Engineer: The target is serine acetyltransferase from Vibrionaceae: MIKNKNDLVVYLKRDKEALGAKGLKSYFFNNIWRFQRALRKHEYHHNRKSLLRYYYKYKHNKLGEKLGFTIPINCFGKGLSIAHYGTICVNGKARIGDNCRIHVCVNIGASRENSNNVPKIGDNCYIGPGAKLYGAIEIGDNVSIGANSVVNKSFDSNVTIVGVPARVIK

The starting minibinder is: QSYRDISPEELPAVRELRRAVRSGSPSAAEVFRRLSRSMMGSLEDEEDREFARNNPRMVAGFLAMFLVASGVISEDQARRFLRAL

Every structure and binding effect here is a model's prediction, not a measurement.

Binder M65, in helix 4, packs on target Y54. Tell me whether M65L leaves predicted binding better or worse.

Analyst: Neither; it looks about equal. Leucine also rests on Y54, apparently supplying a similar nonpolar surface. The starting design remains the current lead.

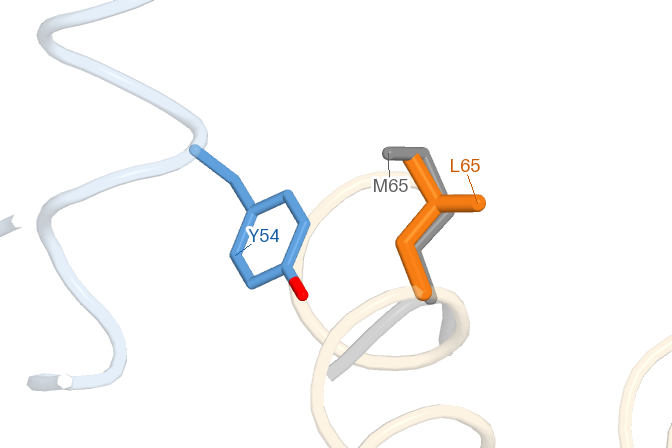
M65L beside target Y54, with the old side chain gray, the new one orange and target residues blue. These views use one predicted model apiece and draw its polar contacts as dashes; the discussion ignores those that don't recur across predictions.

Engineer: F62, in the same helix, packs against target Y54, Y55 and Y58. Does F62N retain, exceed or fall short of the current lead's predicted binding?

Analyst: It falls far short, with no reliable binding arrangement. Small, polar asparagine probably cannot replace a ring nestled among tyrosines.

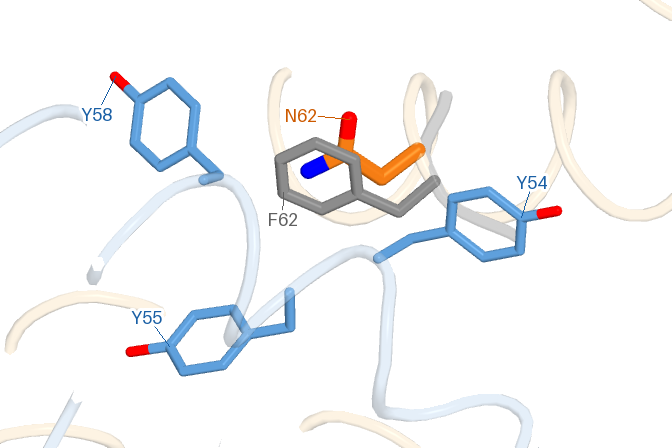
F62N with target Y54, Y55 and Y58.

Engineer: In helix 2, M39 contacts target L51 and L52, and S42 grazes L52. Loop residue L43 meets target L52, Y55 and Y56, while helix 3's F51 meets Y55 and Y58. Is M39P+S42F+L43R+F51T predicted to be a better binder?

Analyst: No, a much poorer one, with no dependable placement. Proline may disrupt the helix, and arginine and threonine may spoil hydrophobic packing, but these effects cannot be separated.

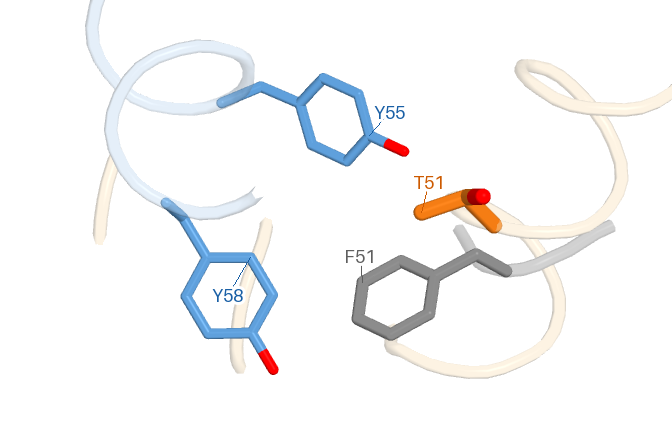
F51T with target Y55 and Y58.

Engineer: Helix 4's L63 lies against target L51. In the model, does L63S tighten or loosen the complex?

Analyst: Neither, appreciably. Serine only brushes L51. Elsewhere, binder D5 gains a hydrogen bond to target Y44, while binder R4 approaches the like-charged target K5. The leucine seems dispensable, but the current lead keeps it.

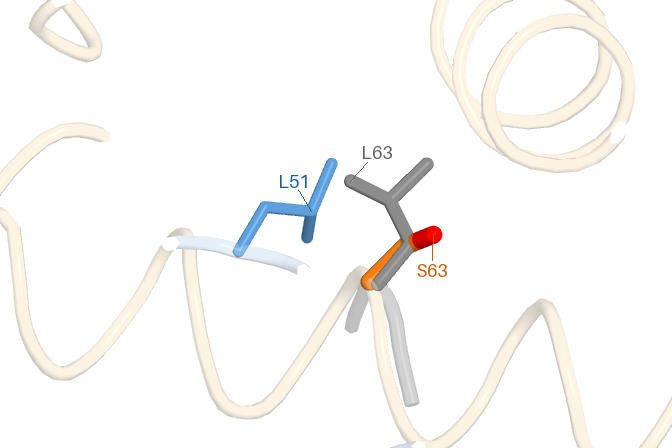
L63S beside target L51.

Engineer: In the binder's loops, E10 has no steady contact, E44 pairs with target K5 and K41, and D45 bonds to target Y27 and K41. F62 sits among the tyrosines. If I introduce E10S+E44D+D45E+F62D, does predicted binding go down?

Analyst: Yes, it drops sharply, and no convincing complex forms. Putting a charge in place of the F62 ring is my main suspect, given F62N, though it is not tested alone.

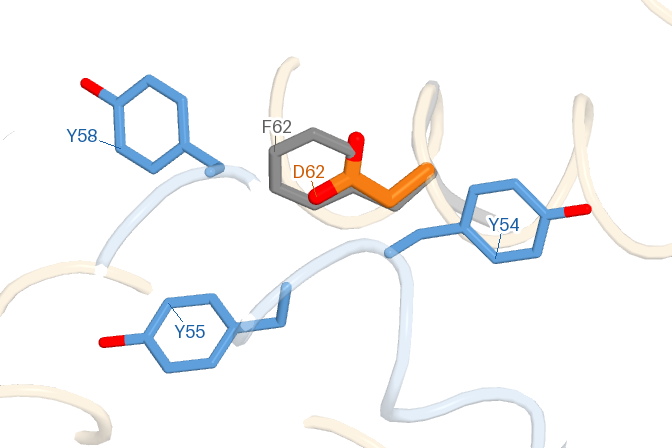
F62D with target Y54, Y55 and Y58.

Engineer: Loop residue I6 grazes target K49, while E10, L43 and F62 sit as before. Is my colleague right that I6L+E10D+L43V+F62Y binds more poorly in the model?

Analyst: Yes, and the binder docks differently. L6 and D10 meet target Y55, with D10 also pairing with K59. V43 moves to target Y27, and Y62 to L24, K25, F28 and F29. Keeping a ring at 62 does not preserve the arrangement in this combination.

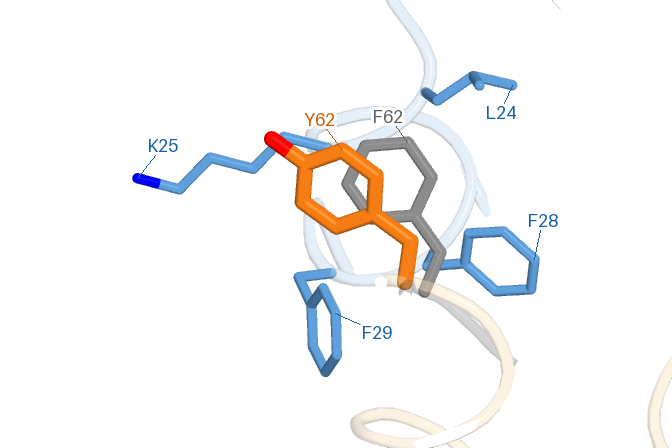
F62Y with target L24, K25, F28 and F29.

Engineer: Back to M65, on target Y54. Does M65Q leave predicted binding better or worse?

Analyst: Better, so this mutant becomes the current lead. Glutamine still packs on Y54, and the contacts do not explain the gain. Perhaps its polar tip suits a partly exposed position.

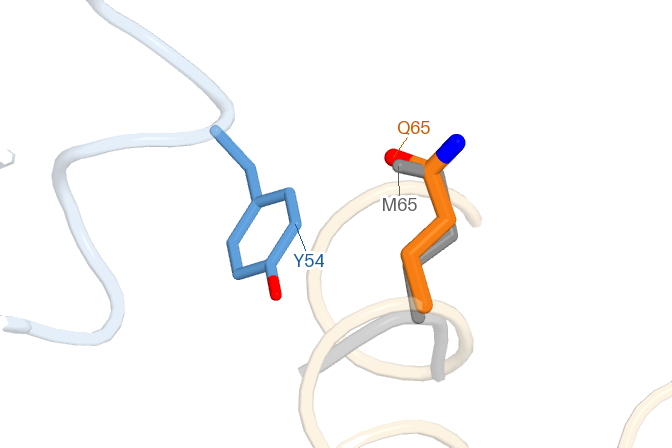
M65Q beside target Y54.

Engineer: L43 contacts target L52, Y55 and Y56. Helix 3's D48 hydrogen-bonds to those tyrosines and pairs with target K59. Q65 touches target Y54, and F66 touches L51 and Y54. Does L43I+D48E+Q65L+F66W retain, exceed or fall short of the current lead's predicted binding?

Analyst: It falls well short, without a trustworthy docked structure. The substitutions look mostly conservative, but altered branching, reach and bulk may together upset a close fit.

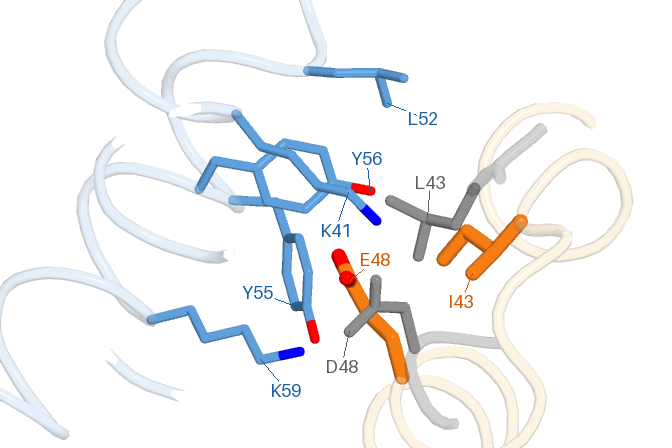
D48E and L43I with target K41, L52, Y55, Y56 and K59.

Engineer: Take helix 4's F66 alone, on target L51 and Y54. Is F66M a better binder in the model?

Analyst: No, a poorer one. Methionine keeps those partners, while binder R4 gains contact with target H45 and binder D5 bonds to target R48. A flexible chain may pack less well than the ring, but the contacts leave the decline unexplained.

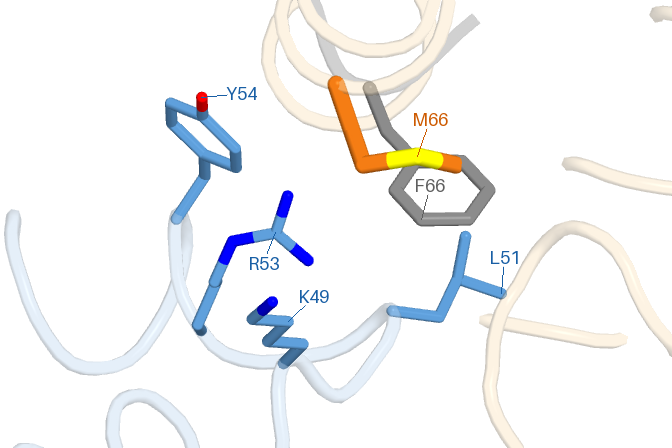
F66M with target K49, L51, R53 and Y54.

Engineer: In the current lead, loop residue D45 forms a salt bridge with target K41. Does D45E tighten or loosen the modelled complex?

Analyst: It tightens it, and is carried forward. E45 pairs with target R37 and K41, and both packs on and hydrogen-bonds to Y27. The extra methylene probably brings the carboxylate within reach of this basic patch. Binder E44 and E47 also gain salt bridges to target K5 and K59, respectively.

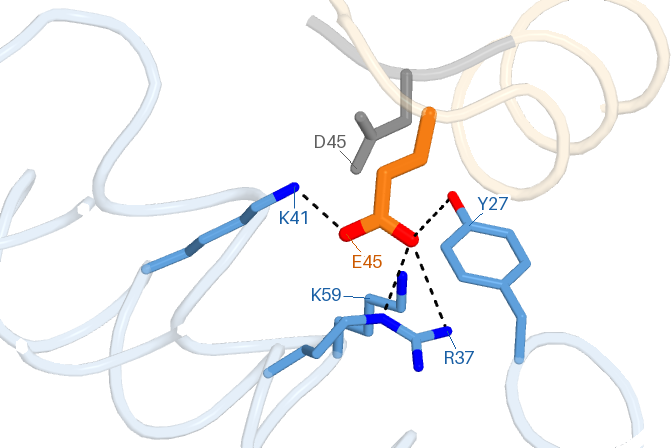
D45E with target Y27, R37, K41 and K59.

Engineer: S42 skims target L52, and helix 3's E47 pairs with target R34 and K59. In helix 4, M58 rests on target Y58 and Q65 on Y54. If I introduce S42F+E47V+M58Y+Q65F, does predicted binding go down?

Analyst: Yes, steeply, leaving no credible placement. Valine cannot form salt bridges, and the added rings may crowd the interface, though no single cause is isolated.

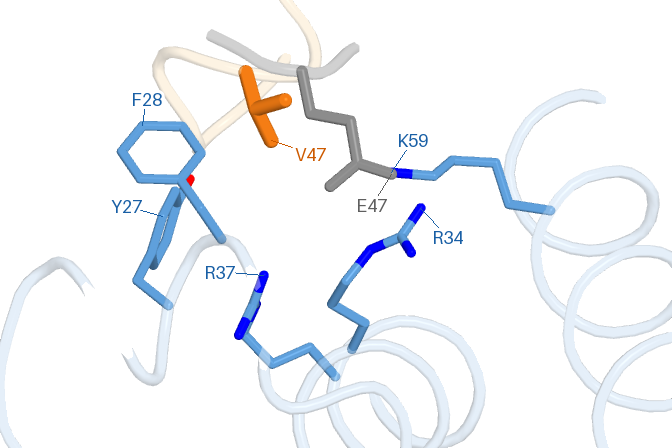
E47V with target Y27, F28, R34, R37 and K59.

Engineer: E44 pairs with target K5, and E45 engages Y27, R37 and K41. M58 and Q65 rest on their target tyrosines. My colleague expects E44S+E45N+M58I+Q65L to bind more poorly. Does the model agree?

Analyst: Yes, far more poorly, and its position on the target is uncertain. Removing the loop's negative charges opposite a basic patch is a plausible reason, although the helix substitutions may contribute.

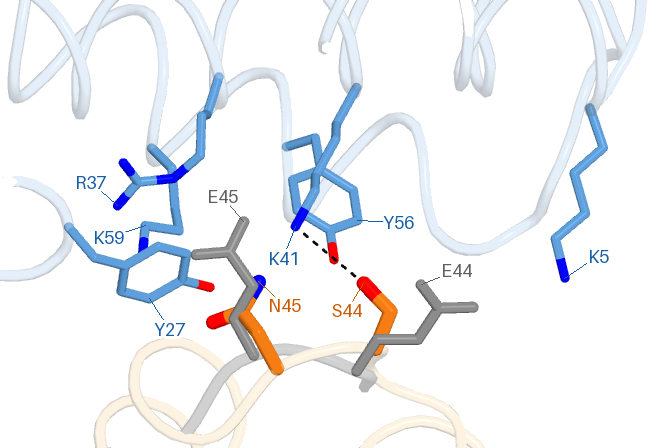
E45N and E44S with target K5, Y27, R37, K41, Y56 and K59.

Engineer: R4, in the N-terminal loop, and V59, in helix 4, have no steady contacts. I6 grazes target R48, and F66 packs on target S50, L51 and Y54. Does R4D+I6D+V59I+F66A leave predicted binding better or worse?

Analyst: Better, making this mutant the current lead. D4 lightly touches target N4, K5, Y44 and R48, D6 makes a backbone hydrogen bond with R48, and I59 packs on Y55. A66 keeps target L51 and Y54 and adds a backbone hydrogen bond with R53. Binder P8, L35 and L67 also reach L51. The acids may suit the basic surroundings, and alanine may allow a closer approach than methionine or phenylalanine, but no substitution can be credited individually.

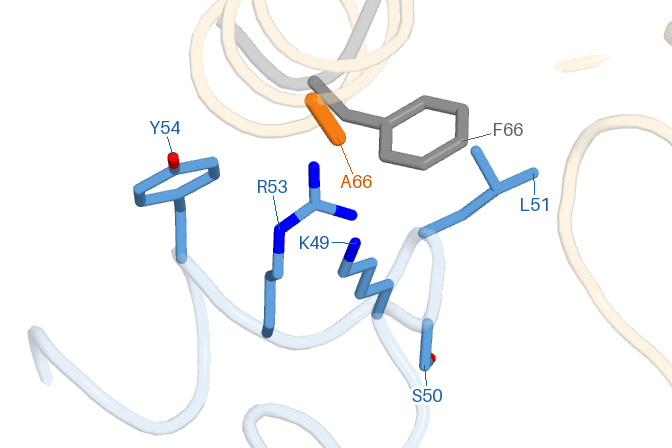
F66A with target K49, S50, L51, R53 and Y54.

Engineer: Loop residue D5 only brushes target R48. Does D5R retain, exceed or fall short of the current lead's predicted binding?

Analyst: It roughly retains it, and is not kept. Arginine finds no steady partner, which may be why charge reversal is tolerated. Binder P8 loses target S50, L35 loses L51, and A66 loses its bond with R53.

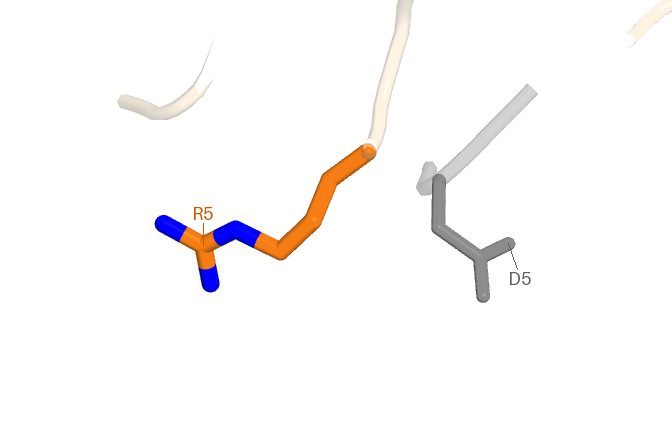
D5R, with no target residue close enough to draw.

Engineer: S2, in the same loop, has no lasting target contact. Is S2G predicted to be a better binder?

Analyst: No, they are on par, so the current lead stands. Glycine makes no steady contact either, suggesting this position matters little. Binder Y3 gains target L51, while P8 loses S50.

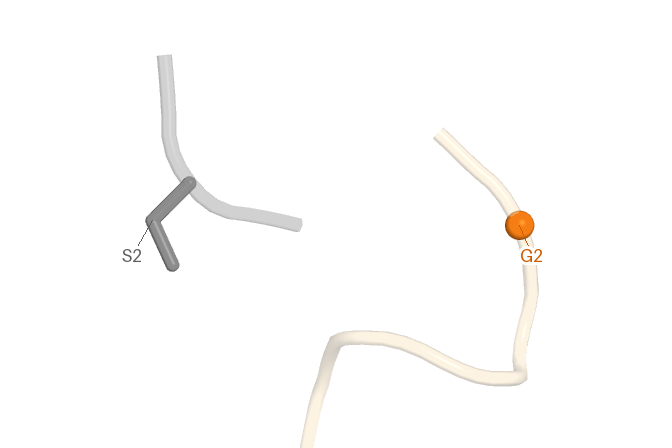
S2G, with no target residue close enough to draw.

Engineer: Which design comes out best?

Analyst: The one carrying R4D+I6D+D45E+V59I+M65Q+F66A, predicted to bind far better than the start, with a confidently modelled interface: QSYDDDSPEELPAVRELRRAVRSGSPSAAEVFRRLSRSMMGSLEEEEDREFARNNPRMIAGFLAQALVASGVISEDQARRFLRAL

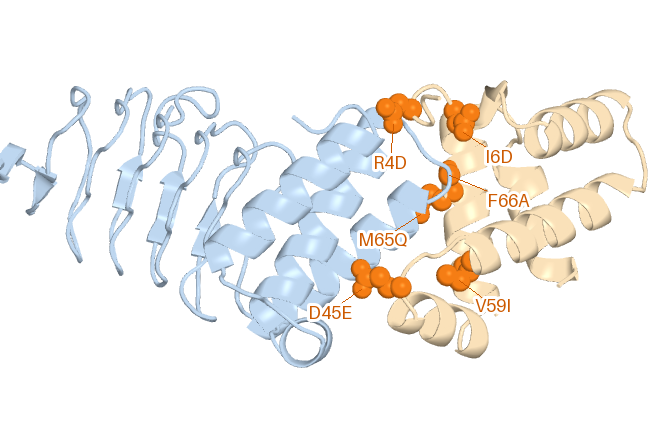
The whole final complex, target pale blue and binder pale orange, with side chains that differ from the start as orange spheres.

Engineer: What does this target want from a binder?

Analyst: The predictions favor hydrophobic packing on target L51, L52, Y54, Y55 and Y58, supplied by binder M39, L43, F51, M58 and F62, with the clearest evidence for F62. They also favor acids at binder 44, 45, 47 and 48, facing target K5, R37, K41, R34 and K59, with glutamate preferred over aspartate at 45.

Glutamine suits binder 65. Alanine at 66, isoleucine at 59 and aspartates at 4 and 6 are supported only as a group. Binder positions 2, 5 and 63 tolerate the substitutions tried.

The predictions argue against a small polar residue at 62 or methionine at 66. More tentatively, since the evidence comes from combined substitutions, avoid neutralizing the acidic stretch or adding bulky rings at 42, 58, 65 and 66.